Designing a nanobody against a bacterial RiboL-PSP-HEPN domain-containing protein

A phenylalanine sits at the end of a helix on this target, just ahead of three acidic residues in a row. It belongs to a largely helical site on a bacterial RiboL-PSP-HEPN domain-containing protein, and our binder is a 118-residue nanobody. Every structure and outcome here is computed, and none is measured.

Target sequence: MMHNEEVNLSIEDCRQEMTRLKALIEVVGAMSPVSNFLTKYAAVRCCGTLEQGYKSIIADYYEQFSDQLVSFISTHVRESSKNPSLANICKILNAFDEDKCKLFKEKLQQLESGSMVKQSLDSINKVRNNVAHGIDISMSFNEIVEHFERALKILECLDLVLH

Starting nanobody: EVQLVESGGGLVQPGGSLRLSCTASGMISYILFMGWYRQAPGNQRELAATIFSGGLAFYADSVKGRFTISRDKNTVYLQMNSLKPEDTAVYYCHLVERVSPTEYESYWGQGTQVTVSS

Structure prediction before any mutation:
Amino acid sequence: MMHNEEVNLSIEDCRQEMTRLKALIEVVGAMSPVSNFLTKYAAVRCCGTLEQGYKSIIADYYEQFSDQLVSFISTHVRESSKNPSLANICKILNAFDEDKCKLFKEKLQQLESGSMVKQSLDSINKVRNNVAHGIDISMSFNEIVEHFERALKILECLDLVLH
Amino acid sequence: EVQLVESGGGLVQPGGSLRLSCTASGMISYILFMGWYRQAPGNQRELAATIFSGGLAFYADSVKGRFTISRDKNTVYLQMNSLKPEDTAVYYCHLVERVSPTEYESYWGQGTQVTVSS
Repeated sequence: MMHNEEVNLSIEDCRQEMTRLKALIEVVGAMSPVSNFLTKYAAVRCCGTLEQGYKSIIADYYEQFSDQLVSFISTHVRESSKNPSLANICKILNAFDEDKCKLFKEKLQQLESGSMVKQSLDSINKVRNNVAHGIDISMSFNEIVEHFERALKILECLDLVLH
Repeated sequence: EVQLVESGGGLVQPGGSLRLSCTASGMISYILFMGWYRQAPGNQRELAATIFSGGLAFYADSVKGRFTISRDKNTVYLQMNSLKPEDTAVYYCHLVERVSPTEYESYWGQGTQVTVSS
């Protein structure tokens, strides 16, 4: 459970939608062309949840310090087009604070499965980019959800240093 | 306690330039950001510019392109170019400090008058 309650709710909404998609894929069959479209949607939806999650964690933290900065921070962070890569997250953090990216990476390094978390985040970003560019994907629905659940640790680490 | 000392205000003609500075002294744990607010008579205090510890700078639309904020350690500067009569105000230095992981403090300078008049 993260300190950022809106992000907790957003993650749970995504999980419930994935549960409904899994049930539908089981009904229509994994080899159905419909399952292919549902799998592509799942990739976009999961990556979008990670993106909105990291942006909300950062923006909510910095918006607390001045009412007159809220619009600026929202434009710079929430409305940016930056996918949820470690490089983009740290680029945004370093704009505000020299030490936050370092602390975030230290929390990630302390995870027993930290390299798998980074790998899953990279996989989600890649599959979402392929869908966006009309490139077929070979990743199954279950693999997407597994990568999503693992990549959620990125948000947990970020929440630990920004709350 | 942190003390903020401003300087650089004055009287200038339209189109002129001024450079404000503000030095923070005392025991400072960590500066989150420093900036400049301004207040004209009869108006609310408005944020003109802010610079975060990482270098990200904010400017109000009314000063964007004309003012430049910068910081060197505990001193923040506001370079004000192409000054207009509507820039006339008392300019206040502002600092937000992180005192502990969950505690923040806000400090204000005494203000420095900037008057732009022909």

Numbering runs sequentially along each chain, with no antibody scheme. That phenylalanine is the target's F96. The nanobody's CDR2 loop lies against it and the target's L69, F72 and A95, while CDR1 and CDR3 reach the target's F65 and D97. Each step makes swaps in the baseline, the best design so far, which is initially the starting nanobody.

We begin with Y30F/S53F/F58L. The binder's Y30, in CDR1, hydrogen-bonds to target D97. In CDR2, S53 bonds backbone to backbone with target F96, and F58 rests on target L69 and F72. Does this strengthen, weaken or preserve binding? It weakens it greatly, by this estimate. The new F30 and F53 only graze the target, with both hydrogen bonds gone, and L58 keeps F72 but loses L69. Any of these losses could contribute.

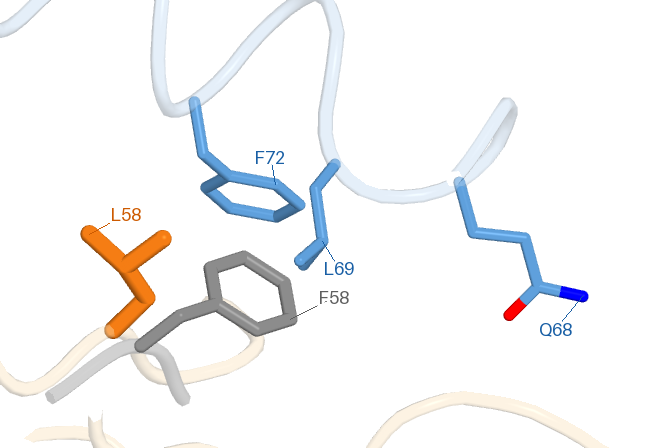
F58L beside target Q68, L69 and F72, with the old side chain gray, the new one orange and the target's residues blue. These views use one predicted model apiece and draw its polar contacts as dashes; the description keeps to bonds found in a majority of the models.

Next is L56G/R98F. The binder's L56, in CDR2, nestles among target F72, H76, A95 and F96, and its R98, in CDR3, forms a salt bridge with target D97. Is binding unchanged? No, predicted binding falls sharply. Glycine keeps the backbone bond to A95 but has no side chain to fill the space, while the new phenylalanine trades the salt bridge for contact with target F65. Lost hydrophobic burial is a plausible cause, though the swaps cannot be separated.

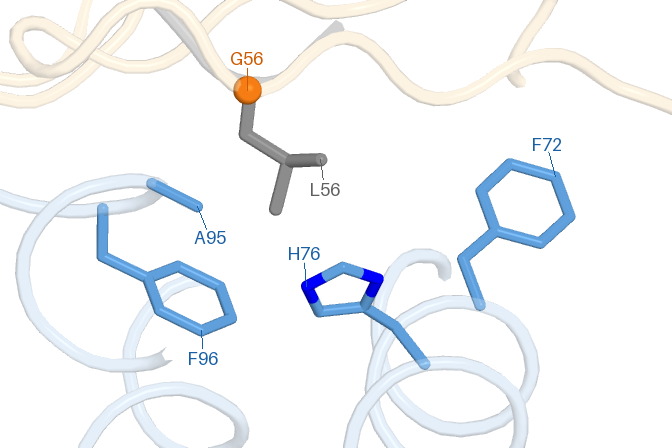
L56G with target F72, H76, A95 and F96.

Now take S53F/F58W/Y104I. Binder S53 bonds to the backbone of target F96, binder F58 covers target L69 and F72, and CDR3's Y104 touches target F65 and hydrogen-bonds to target Y61. Gain, loss or wash? A predicted gain, and all three swaps enter the baseline. F53 keeps the backbone bond, W58 offers the same partners a broader ring, and I104 stays on F65. The binder's R98 leaves target D97 to bond with Y61, its F52 reaches target I73, and its R71 pairs with target E98. Closer hydrophobic packing may outweigh the polar contacts given up.

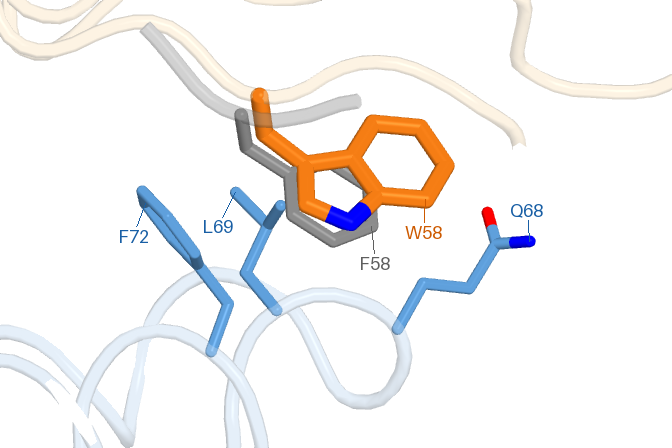
F58W with target Q68, L69 and F72.

In F53V/R98K, the outgoing F53 has its backbone bond to target F96, and the outgoing R98 engages target Y61 and the backbone of target H163. How does binding shift, if at all? It hardly shifts in the prediction, so the baseline stays. V53 gives up the backbone bond and touches target D97, while K98 keeps the hydrogen bond to Y61 but loses H163. Both positions seem tolerant, unless the effects cancel.

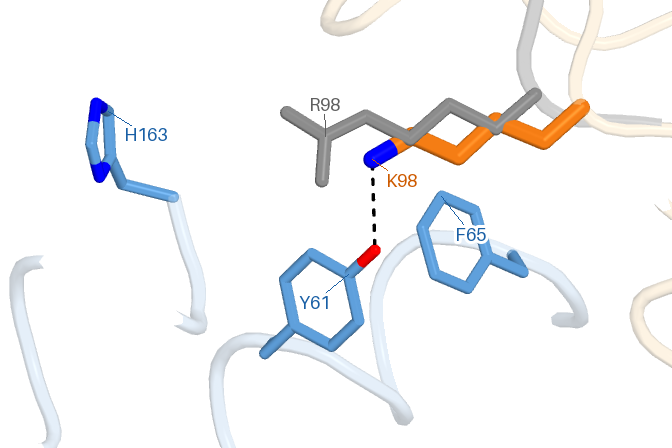
R98K with target Y61, F65 and H163.

I104Y alone restores the original tyrosine where the binder's isoleucine meets target F65. Would it improve on the baseline? No, it is a predicted setback. Tyrosine still touches F65, but the binder's F52 loses target Y62. A compact aliphatic side chain appears to fit better here, which suggests that Y104I contributed to the earlier gain.

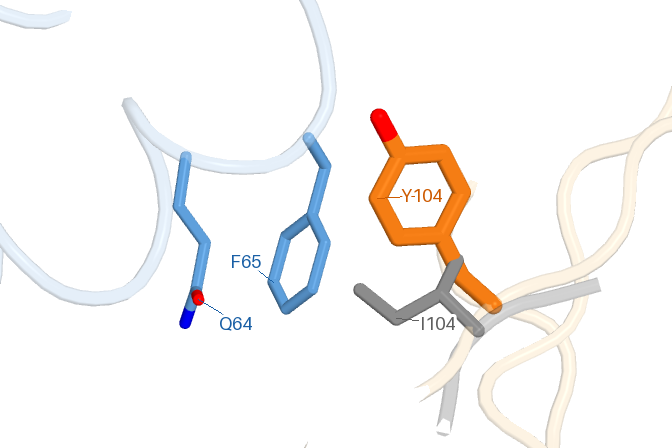
I104Y with target Q64 and F65.

F53H/L56F alters two CDR2 residues, one bonded to the backbone of target F96 and the other seated in the pocket of target F72, H76, A95 and F96. Stronger, weaker or the same? Much weaker, by this estimate. Both new residues keep the old contacts, although binder F52 loses target I73 and binder R71 loses target E98. The contacts hardly explain so large a drop. Perhaps a rigid ring fits the pocket poorly.

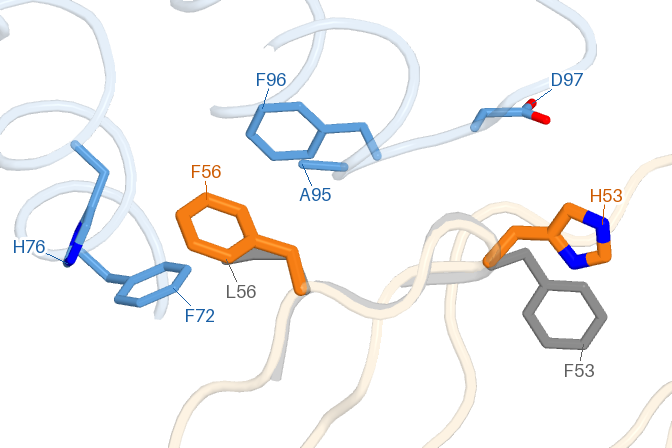
L56F and F53H with target F72, H76, A95, F96 and D97.

Consider L32I/G54R/L56M. The binder's L32, in CDR1, leans on target F65, its G54 bonds to the backbone of target F96, and its L56 fills the pocket. Does binding hold steady? No, it is predicted to drop steeply. The complex has no reliable modelled arrangement, so there are no new contacts to read. Arginine might crowd a turn that needs glycine, or methionine might fit less snugly than leucine.

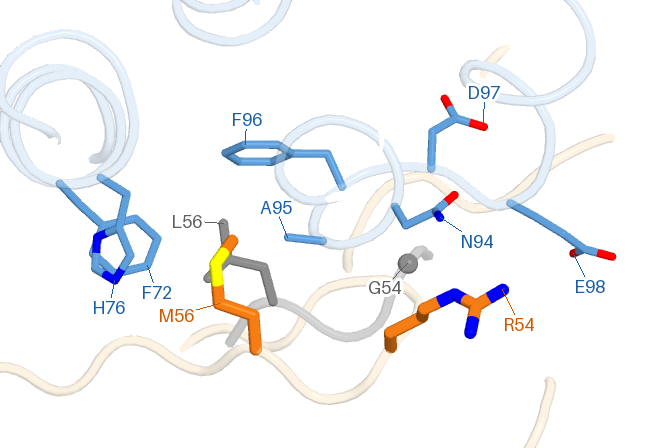
L56M and G54R with target F72, H76 and N94 through E98.

L56E by itself replaces the binder's leucine among target F72, H76, A95 and F96. Is that a gain, a loss or a wash? A large predicted loss, again without a dependable placement on the target. The likely reason is that burying a carboxylate among mostly nonpolar neighbours strips away its water and offers little in return.

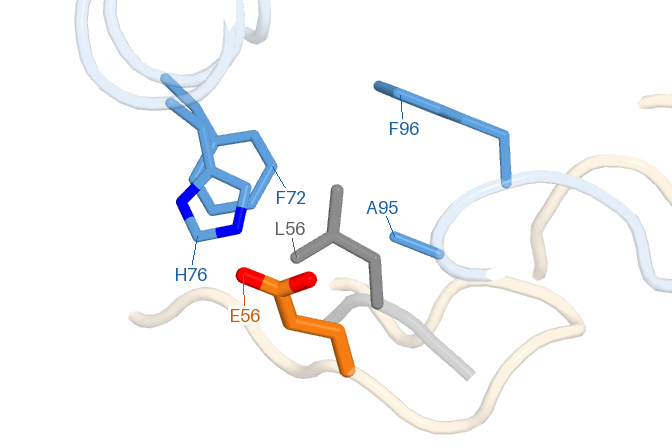
L56E with target F72, H76, A95 and F96.

With F53R, we change a binder residue whose hold is the backbone bond to target F96. Which way does binding move, if it moves? Upward, in the prediction, and R53 joins the baseline. Arginine keeps that bond, lies along target D97 and forms salt bridges with D97 and D99. The binder's R71 loses target E98, but placing a positive charge right beside the acidic stretch apparently more than compensates.

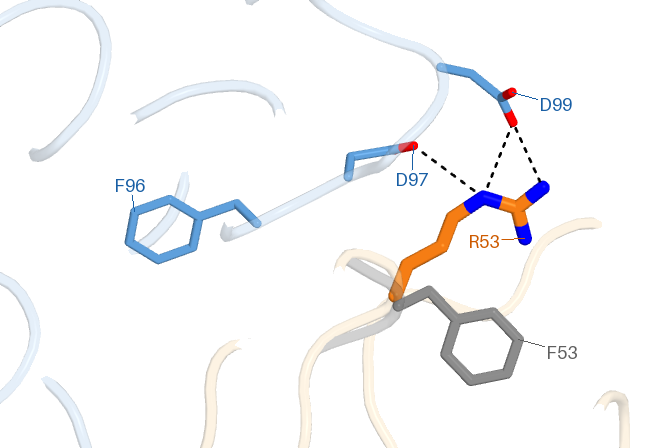
F53R with target F96, D97 and D99.

Y30H/V96K changes the binder's Y30, which touches and hydrogen-bonds to target D97, and its V96, a CDR3 residue with no steady contact. Would this make a better baseline? Yes, it is a predicted improvement, and both swaps carry forward. H30 preserves the hydrogen bond with a smaller ring. K96 lies against target F65 and bonds to its backbone, using both the hydrocarbon stem and the amine of lysine. That added contact is a plausible source of the gain, though neither swap is tested alone.

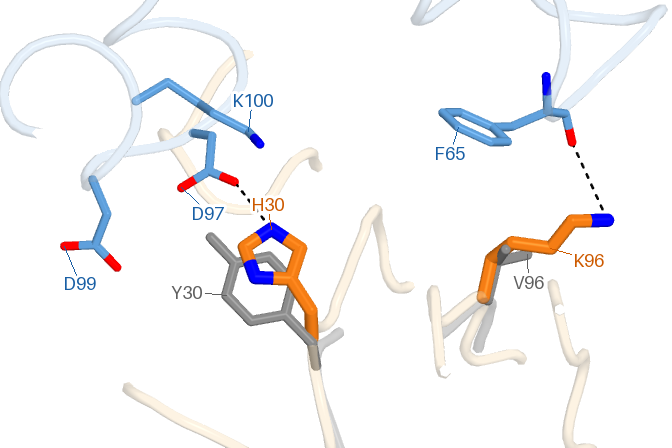
Y30H and V96K with target F65, D97, D99 and K100.

In L56N/W58Y, the binder's pocket leucine changes along with the tryptophan over target L69 and F72. Is binding strengthened, weakened or preserved? Greatly weakened, by this estimate. Y58 keeps both partners, but N56 loses target H76 and F96, and the binder's G55 loses its backbone bond to target A95. A polar amide probably fills the pocket poorly, though the smaller ring at 58 may share the blame.

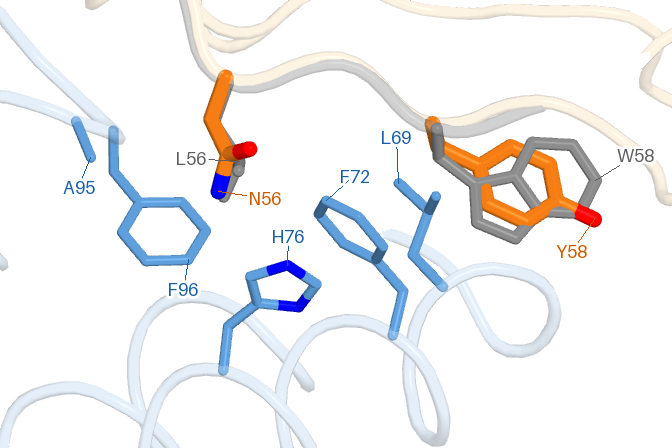
L56N and W58Y with target L69, F72, H76, A95 and F96.

L32I now appears alone, at the binder's CDR1 contact with target F65. Does it leave binding unchanged? Yes, essentially, in the prediction, and the baseline keeps leucine. Isoleucine makes the same contact with similar bulk. This points to G54R, L56M or both as the trouble in the earlier triple swap.

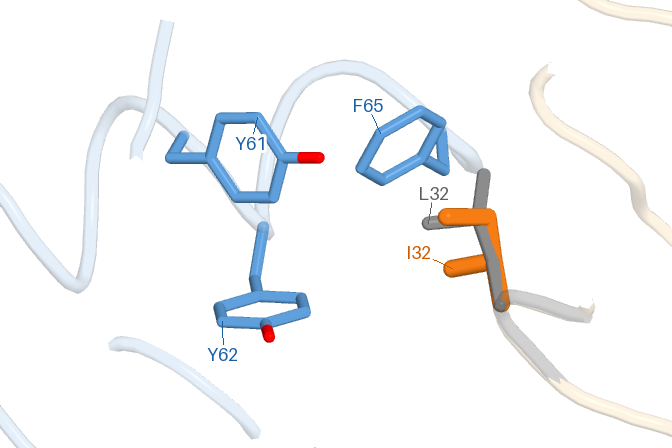
L32I with target Y61, Y62 and F65.

G54H/W58I replaces the binder glycine bonded to the backbone of target F96 and the tryptophan lying on target L69 and F72. Gain, loss or wash? A heavy predicted loss, with no trustworthy model of the complex. Histidine may crowd the close approach of the two backbones, and isoleucine offers less surface than tryptophan. Either could be responsible.

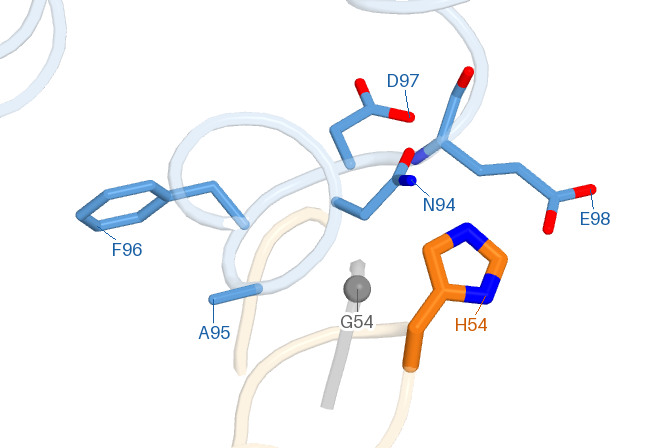
G54H with target N94, A95, F96, D97 and E98.

T50Y exchanges a small CDR2 residue that touches target L69. What happens to binding? The prediction shifts downward. Tyrosine touches L69 too and finds no further partner. The contacts give no clear reason, but the ring may be too bulky for this spot.

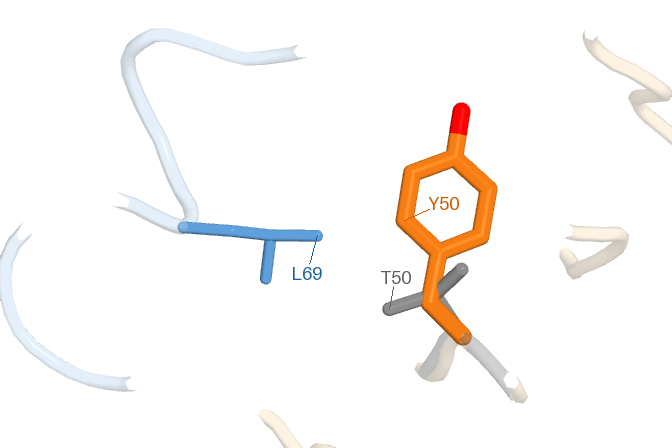
T50Y with target L69.

L56P changes the binder residue that both occupies the pocket and bonds to the backbone of target A95. Would it beat the baseline? No, it is a major predicted setback, and the binder's placement becomes uncertain. Proline lacks a backbone NH, restricts the loop's shape and has less reach than leucine, so it probably upsets both roles.

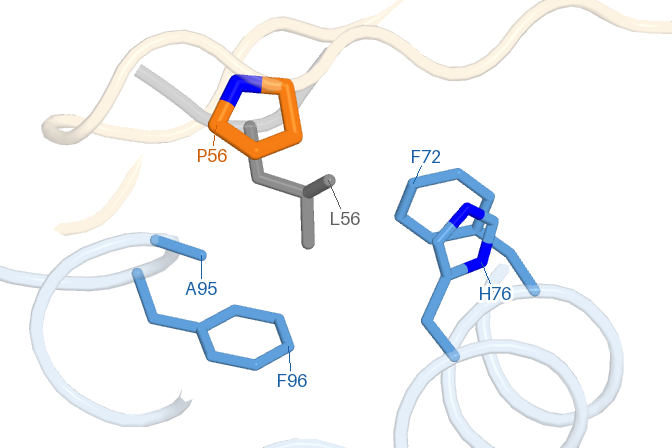
L56P with target F72, H76, A95 and F96.

Now try F52M/G55F/I104Y. The binder's F52 spans target Y62, L69, I73 and F96, its G55 bonds to the backbone of target A95, and its I104 meets target F65. Is the result stronger, weaker or level? Weaker, by this estimate. M52 loses Y62 and L69, although F55 adds contact with target N94 and A95, and Y104 bonds to the backbone of target Q64. Since I104Y was unfavorable alone, the other swaps' share is unclear.

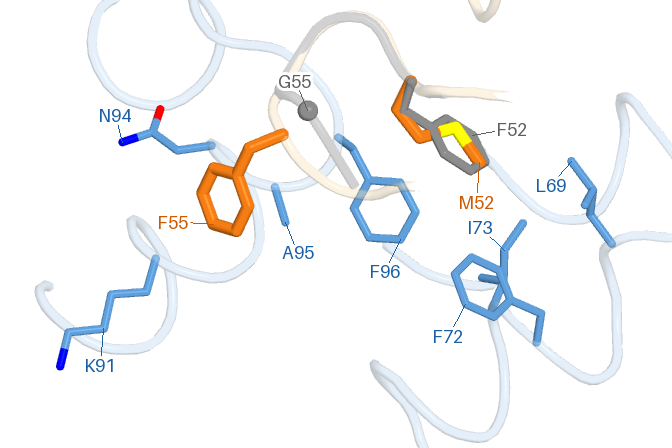
F52M and G55F with target L69, F72, I73, K91, N94, A95 and F96.

K96F replaces the binder lysine that rests on target F65 and bonds to its backbone. Does binding stay put? No, predicted binding goes down. Phenylalanine only brushes F65 and cannot supply the side-chain hydrogen bond, and the binder's R98 loses target H163. Like the original valine, it lacks lysine's flexible reach and polar tip, which supports a role for V96K in the earlier gain.

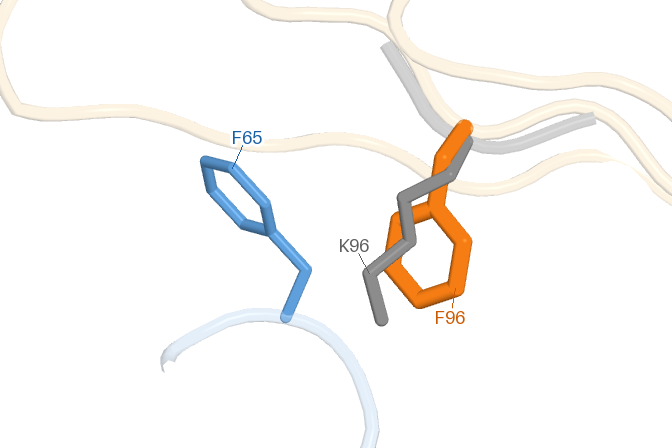
K96F with target F65.

R53K/I104V changes the binder arginine paired with target D97 and D99 and the isoleucine against target F65. Gain, loss or wash? A predicted wash, so the baseline stands. K53 keeps the salt bridges and backbone bond, and V104 keeps F65. The binder's R98 loses target H163 and picks up F65. Similar chemistry seems sufficient at both positions.

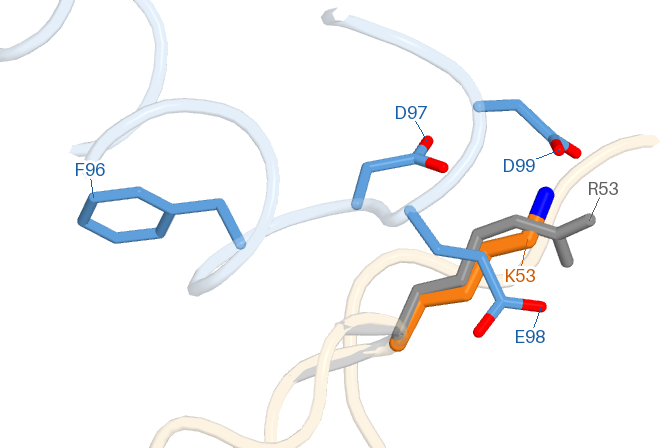
R53K with target F96, D97, E98 and D99.

The best design overall carries Y30H/S53R/F58W/V96K/Y104I. It is predicted to bind far better than the starting nanobody, and its interface is modelled with confidence.

Final nanobody: EVQLVESGGGLVQPGGSLRLSCTASGMISHILFMGWYRQAPGNQRELAATIFRGGLAWYADSVKGRFTISRDKNTVYLQMNSLKPEDTAVYYCHLKERVSPTEIESYWGQGTQVTVSS

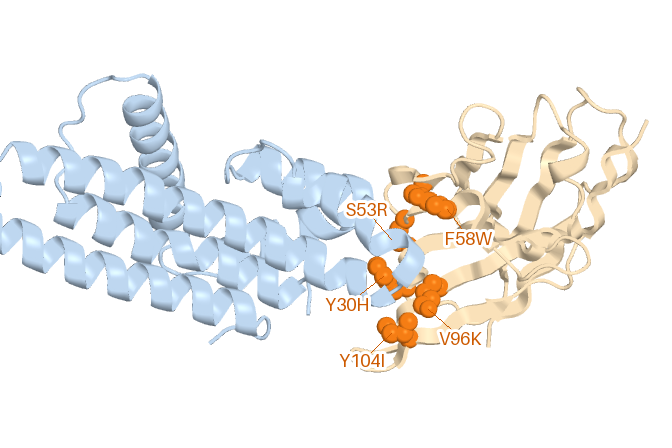
The whole final complex, with the target pale blue, the binder pale orange and side chains that differ from the start as orange spheres.

What does this target want? The predictions favor a CDR2 loop whose residues 53 to 56 hydrogen-bond to the backbone of target A95 and F96, with leucine at 56 filling the pocket beside target F72 and H76. Every design that replaces this leucine fares far worse, although only glutamate and proline are tested alone. Around it, the favored binder has F52 and W58 on the hydrophobic patch, a small residue at 50 and glycine at 54, with the evidence for 52, 54 and 58 coming only from combined swaps.

At the acidic stretch, the predictions favor arginine or lysine at binder position 53 and a side chain at 30 that can hydrogen-bond to target D97. Around target F65, they favor leucine or isoleucine at binder position 32, isoleucine or valine at 104, and lysine at 96, with arginine or lysine at 98 reaching target Y61. They argue against charge or proline at 56, tyrosine at 50 or 104, and phenylalanine in place of the binder's K96.